# Side-chain changes at the interface of a nanobody with a LuxR-type domain

The target is an HTH luxR-type domain-containing protein from Enterobacterales: MQAFFSYDFTPYREVFPELPDAQLKTFVLYGQFYKVENIALKLDISVTTVYEHLNRVKEKHNITSLFELRLMFSSRTECHLLRKIDALLNI

The starting binder is a nanobody (VHH): EVKLVESGGGLVQPGGSLRLSCAASGSTFILHVMGWYRQTPGKQRDLVADITTSGTIYYGDSVKGRFTISRDNTKNTVYLQMNSLKPEDTAVYYCYGIYDPDGFYWGQGTQVTVSS

In silico complex, binder last:
């Protein structure tokens, strides 16, 4: 039984509305520093497919390296959180 | 500069076997993933099998149980043992390798033909 198939990725859809479902799930786990073999196991796909999804995310955002994908994940999730905090505090 | 070289393709009768090999040369690093795609004219490219340095393996549904992938990390070489071959296995087989974080590398392809 794969726990991540039942996991709610909904908050990340708001952060990355441009990503199709399969790419979003792979990218979110990659951004959380899961190893690609573990991502493949949890999503029941090949490691090749994990890399293919990450490369499509990279291409969509004009990023030149997989390291920059993690930087984008961190910066956009933090920015989204800060914007929600600002909205709640009416700033 | 990484270069992938395939060998072992050819013509074989249905029910026969072939063993494909693919060696990466010119690399100072071990490729994290090595594997095989195949291309049949008029069809979408098909992921046959892949294997990681730690031995995690994936097989496409159409080849599971008939094909066996293995690798020798010290030689940066991947092997595909193809048993119980069928005419629908006829394709150009492409070796590939993936290095984390940035490298997809492809061989030139080797023809496998299964016909009576």
């Amino acid at each position: 039984m794969q726990a991540f198939f039942s996991y709610d990725f909904t908050p990340y859809r708001e952060v990355f509305p441009e990503l199709p479902d399969a790419q979003l799930k792979t990218f979110v786990l990659y951004g959380q520093f899961y190893k690609v073999e573990n991502i493949a196991l949890k999503l029941d796909i090949s490691v090749t497919t994990v890399y293919e999804h990450l490369n499509r995310v990279k291409e969509k955002h004009n990023i030149t390296s997989l390291f920059e994908l993690r930087l984008m994940f961190s910066s956009r999730t933090e920015c989204h959180l800060l914007r929600k905090i600002d909205a709640l505090l009416n700033i | 500069e990484v270069k992938l070289v395939e060998s072992g393709g050819g013509l074989v009768q249905p029910g026969g076997s072939l063993r494909l090999s693919c060696a990466a040369s010119g690399s100072t690093f071990i490729l994290h993933v090595m594997g095989w795609y195949r291309q049949t004219p008029g069809k979408q490219r098909d992921l046959v099998a892949d294997i990681t340095t730690s031995g995690t393996i994936y097989y496409g549904d159409s080849v599971k149980g008939r094909f066996t992938i293995s690798r020798d990390n010290t030689k940066n070489t991947v092997y595909l043992q193809m048993n119980s071959l069928k005419p629908e296995d006829t394709a150009v087989y492409y070796c590939y390798g993936i290095y984390d974080p940035d490298g997809f590398y492809w061989g030139q392809g080797t023809q496998v033909t299964v016909s009576s």

All structures and binding effects described here are computed, not measured. Numbering is sequential along each chain rather than by an antibody scheme, and residues belong to the binder unless marked as the target's.

The site is mostly helical. In the starting model, CDR1 lies against target E37, V47 and Y51, while CDR2 hydrogen-bonds to target E37 and T48. CDR3 runs from target T48 and Y51 to N55, K58 and L66, and framework Y37 hydrogen-bonds to target E52. Each mutant is built on, and compared with, the working design, meaning the best design so far.

## The CDR2 flank and the surface around target Y51

Y58S, in CDR2, leaves predicted affinity about the same and is not kept. The tyrosine rests on target S46, which serine only grazes. Elsewhere, CDR3 gains hydrogen bonds to target Y30, Y51 and L66, while H32, V33 and D50 lose contacts, so gains and losses may offset each other.

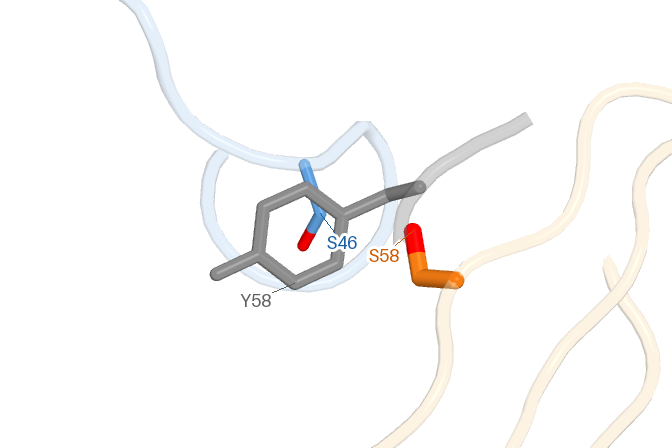
Y58S beside target S46, with the old side chain in gray, the new one in orange and the target in blue. Only one of the repeated predictions is pictured each time, with dashes for its possible hydrogen bonds; the text counts only contacts that most of the models share.

Y58S/F104R is predicted to impair binding severely. In CDR3, F104 lies against target Y51 and N55, but the mutant cannot be placed reliably. Since Y58S alone is neutral, the likely cause is the exchange of an aromatic ring for a flexible, charged chain.

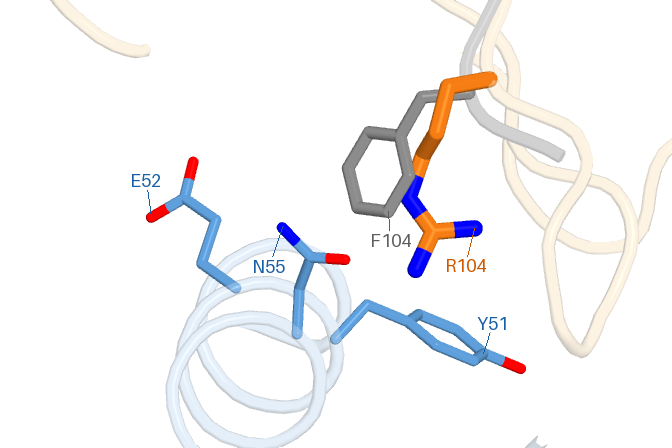
F104R with target Y51, E52 and N55.

I98G, in CDR3, is computed to be unfavorable. The isoleucine sits on target T48 and Y51. The mutant has no dependable bound structure, but removing this side chain would plausibly leave a cavity in the middle of the interface.

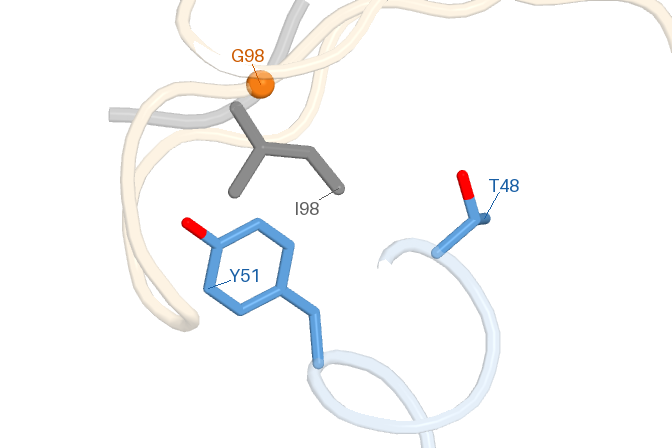
I98G with target T48 and Y51.

With F104I, predicted affinity falls. The binding geometry is again uncertain. Isoleucine remains hydrophobic, which suggests that the surface at target Y51 and N55 also needs the reach or flat face of a ring.

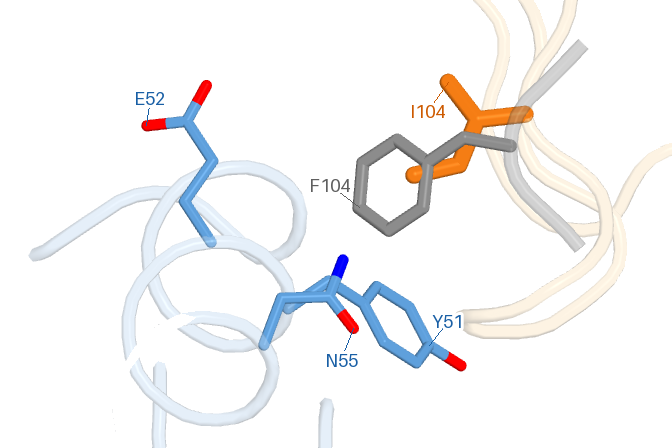
F104I with target Y51, E52 and N55.

V33E/I98V is far less likely to bind, by the model, and the starting sequence remains the working design. V33 in CDR1 covers target V47 and Y51, beside the contact of I98 with target T48 and Y51. Glutamate may bury a charge and valine may loosen the packing, but the changes are not separated and no reliable complex emerges.

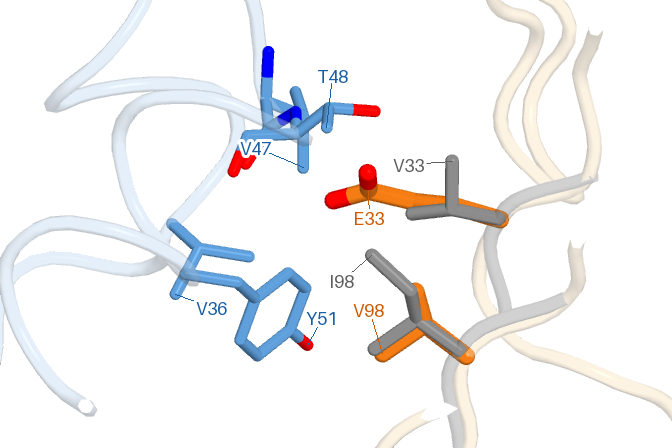
V33E/I98V laid onto the earlier design's pose, with target V36, V47, T48 and Y51.

## The rims near target L41 and K58

T56L, in CDR2, is predicted to improve binding and enters the working design. Threonine only brushes target E37, whereas leucine packs against both target E37 and L41. The longer nonpolar chain probably helps by extending the buried surface onto a hydrophobic neighbor.

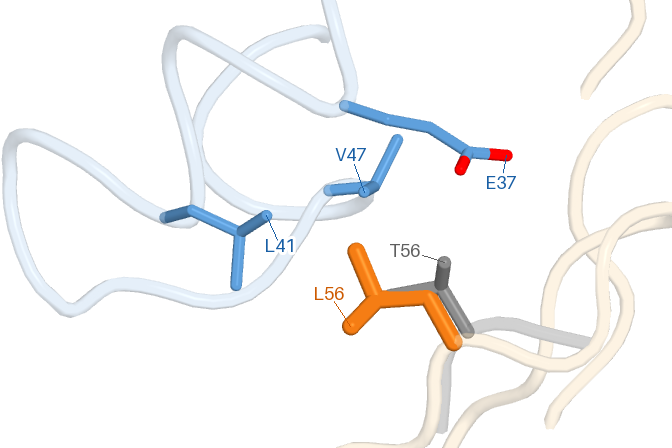
T56L with target E37, L41 and V47.

L56I is computed to be unfavorable, so leucine stays. Isoleucine still meets target E37 but no longer reaches target L41. The two side chains are isomers, which points to shape: branching next to the backbone seems to suit this spot less well.

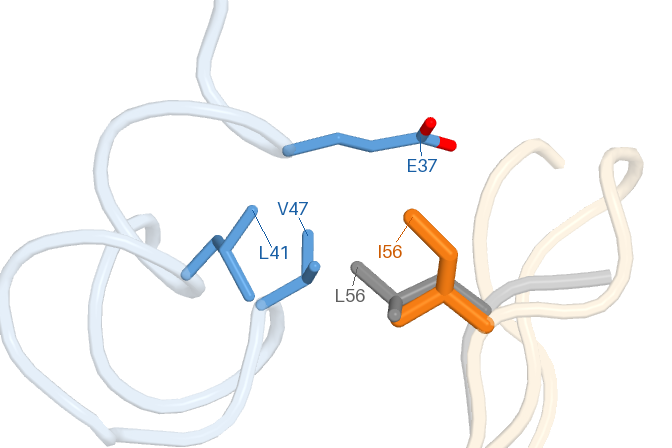
L56I with target E37, L41 and V47.

D100N/D102E, in CDR3, is computed to be neutral and is not carried forward. Position 100 only skims target Y51 as either an acid or an amide. At 102, glutamate preserves the negative charge and the salt bridge to target K58.

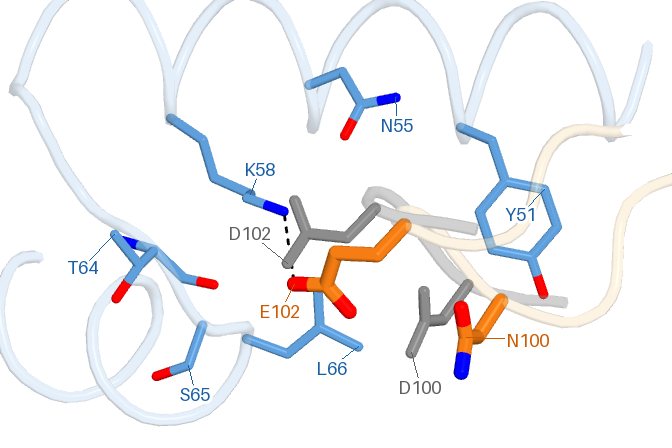
D100N/D102E with target Y51, N55, K58, T64, S65 and L66.

With L56D/Y58N, predicted affinity falls. Aspartate gives up the packing of leucine on target E37 and L41, and may be repelled by that glutamate. Y58 now lies against target I45 and S46, whereas asparagine scarcely reaches the latter. The binder shifts, bringing D100 to target Y30 and breaking the hydrogen bonds of H32. Either change could contribute.

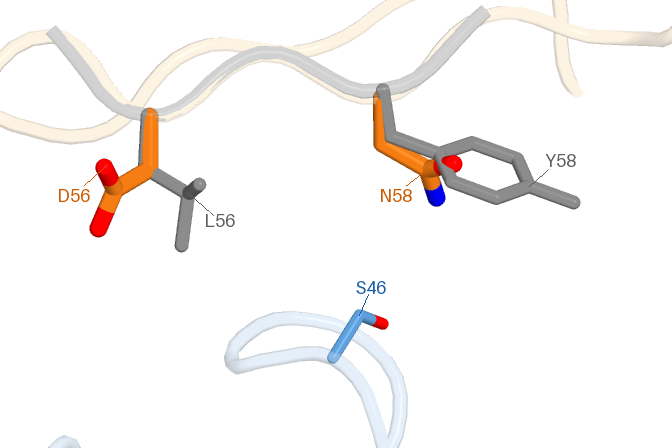
L56D/Y58N with target S46, the old binder laid onto the new pose.

## The central helix and target E37

G103R/F104W is more likely to bind, by the model, and both changes join T56L in the working design. Neither residue at 103 makes a lasting target contact. F104, at this stage against target Y51 and E52, gives way to an indole that also covers target T48, and the P101 backbone gains a hydrogen bond to target N55. The contacts suggest a benefit from the larger ring, although F104W is not tested alone.

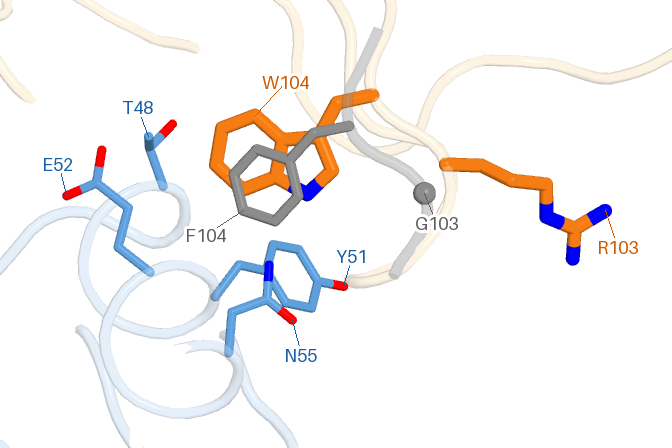
G103R/F104W with target T48, Y51, E52 and N55.

T52L, in CDR2, is predicted to impair binding. Leucine still touches target E37 and V47 but lacks the hydroxyl that bonds to the glutamate. V33 also loses contact with target Y51, and L56 with target L41, as though the added bulk displaces its neighbors.

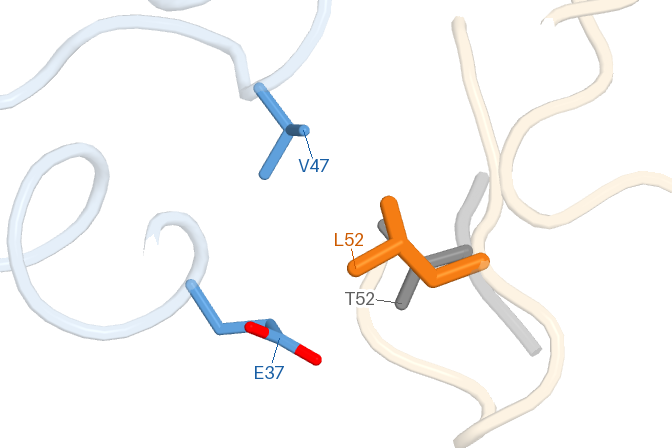
T52L with target E37 and V47.

T52V makes little difference to predicted affinity, and threonine is retained. Valine also forfeits the hydrogen bond to target E37, but it matches threonine in size and preserves the packing on target E37 and V47. Fit therefore appears to matter more here than the hydroxyl.

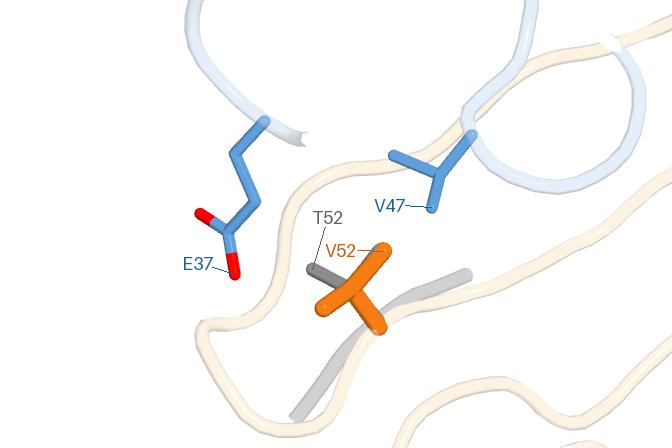
T52V with target E37 and V47.

## The CDR3 tip and the surrounding interface

With P101G, predicted affinity rises, and the change is carried forward. Glycine gives up the packing of proline on target Y51 and L66 but keeps the backbone hydrogen bond to target N55. Neighboring D102 now settles against target S65 and L66 and bonds to the backbone of the latter. A more flexible loop probably allows this approach.

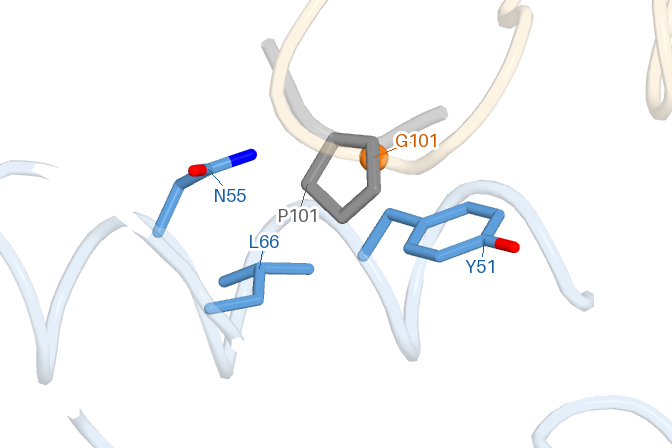
P101G with target Y51, N55 and L66.

G101W is computed to be unfavorable. Tryptophan retains the backbone bond and covers target Y51, S65 and L66, but D102 loses its hold on the last two. As with proline, side-chain packing from 101 seems a poor exchange for the contacts of D102.

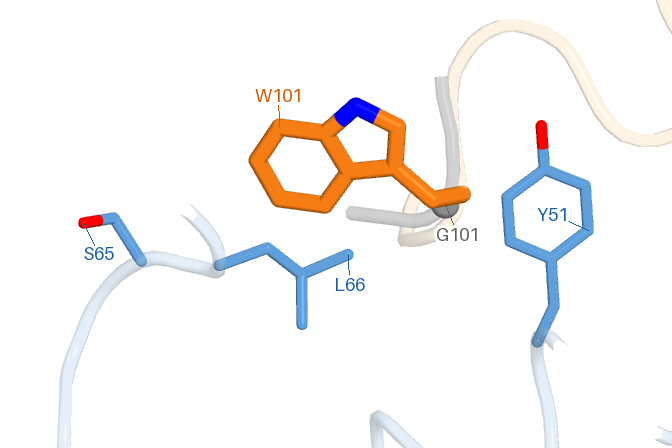
G101W with target Y51, S65 and L66.

D102E, now beside G101, is predicted to be neutral and is not adopted. Glutamate loses the salt bridge to target K58 yet keeps the packing on target S65 and L66 and the hydrogen bond to the backbone there. The salt bridge thus appears dispensable while these contacts persist.

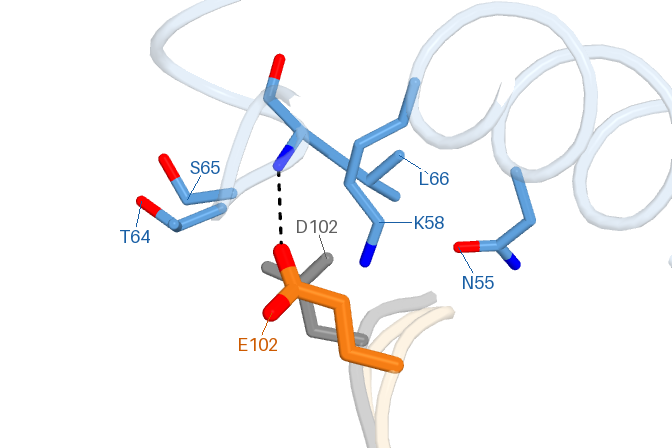
D102E with target N55, K58, T64, S65 and L66.

R103H leaves predicted affinity essentially unchanged, so arginine stays. Neither side chain engages the target steadily, consistent with tryptophan being the more important part of the earlier paired change.

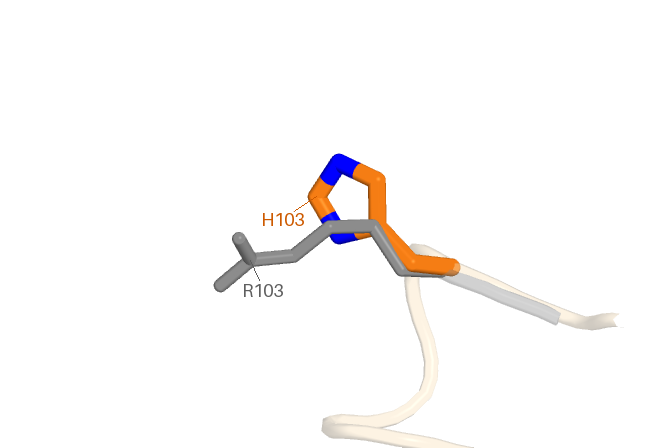
R103H, with no target residue close enough to be drawn.

H32P/G101R is computed to be strongly unfavorable. In CDR1, proline removes the hydrogen bonds of histidine to target E37 and Y51. Arginine lies against target N55, K58 and L66, placing its positive charge near that of the lysine, and D102 loses contacts with target S65 and L66. A new salt bridge from R45 to target E52 evidently does not compensate. The share due to each change is unresolved.

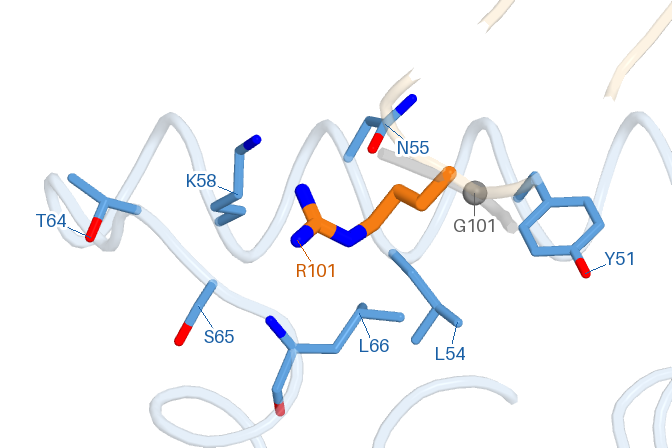
G101R with target Y51, L54, N55, K58, T64, S65 and L66.

D102N is less likely to bind, by the model. The amide forms a hydrogen bond to target K58 in place of the salt bridge and loses the contacts with target S65 and L66. Since glutamate is tolerated, a carboxylate seems important for holding this edge of the site.

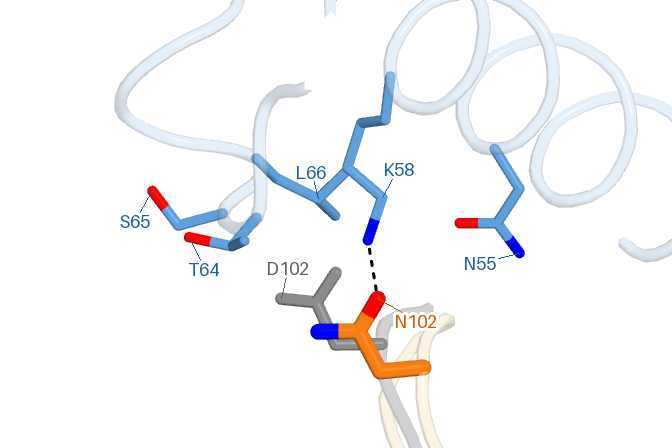
D102N with target N55, K58, T64, S65 and L66.

With L56N/W104V, predicted affinity falls sharply. Polar asparagine makes only glancing contact with target E37 and L41, and the short valine loses the packing of tryptophan on target T48, Y51 and E52. Both losses plausibly contribute, though neither is isolated.

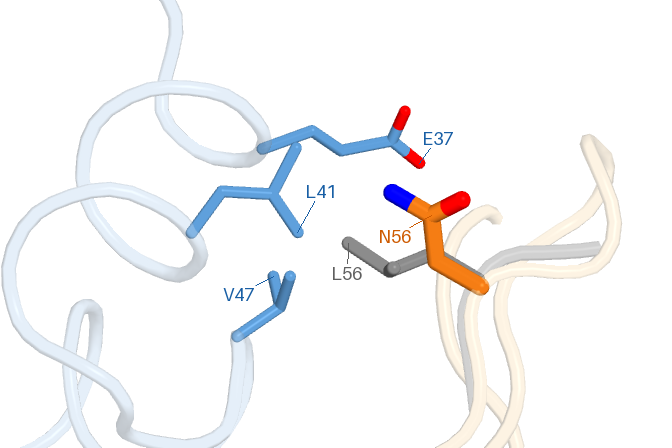
L56N with target E37, L41 and V47.

## What the predictions favor

The best design overall carries T56L/P101G/G103R/F104W: EVKLVESGGGLVQPGGSLRLSCAASGSTFILHVMGWYRQTPGKQRDLVADITTSGLIYYGDSVKGRFTISRDNTKNTVYLQMNSLKPEDTAVYYCYGIYDGDRWYWGQGTQVTVSS

By the model, it is far more likely to bind than the starting nanobody, and its interface is predicted with confidence.

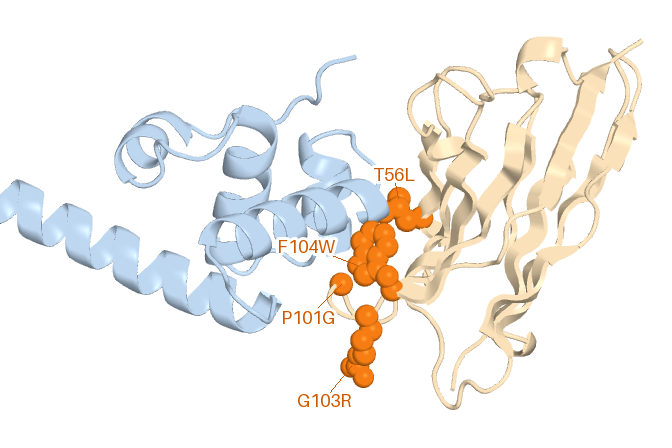
The final complex, with the target in pale blue, the binder in pale orange and side chains that differ from the start as orange spheres.

The predictions favor close nonpolar packing around target T48 and Y51, supplied by a large aromatic residue at 104, isoleucine at 98 and neighboring V33. Hydrogen bonds from H32, Y37, D50, S54 and Y96 surround this center, although none is tested in isolation. On the CDR2 side, they favor leucine at 56 to reach target L41 and a compact threonine or valine at 52. At the CDR3 tip, they favor glycine at 101 followed by an acidic residue that can meet target S65 and L66, near target K58. Positions 58, 100 and 103 appear more tolerant.

The predictions argue against smaller or nonaromatic residues at 104, removing the side chain at 98, bulk at 52 or 101, and neutralizing 102. Isoleucine at 56 is also disfavored. On the weaker evidence of paired changes, so are aspartate or asparagine at 56, glutamate at 33, proline at 32 and a positive charge beside target K58.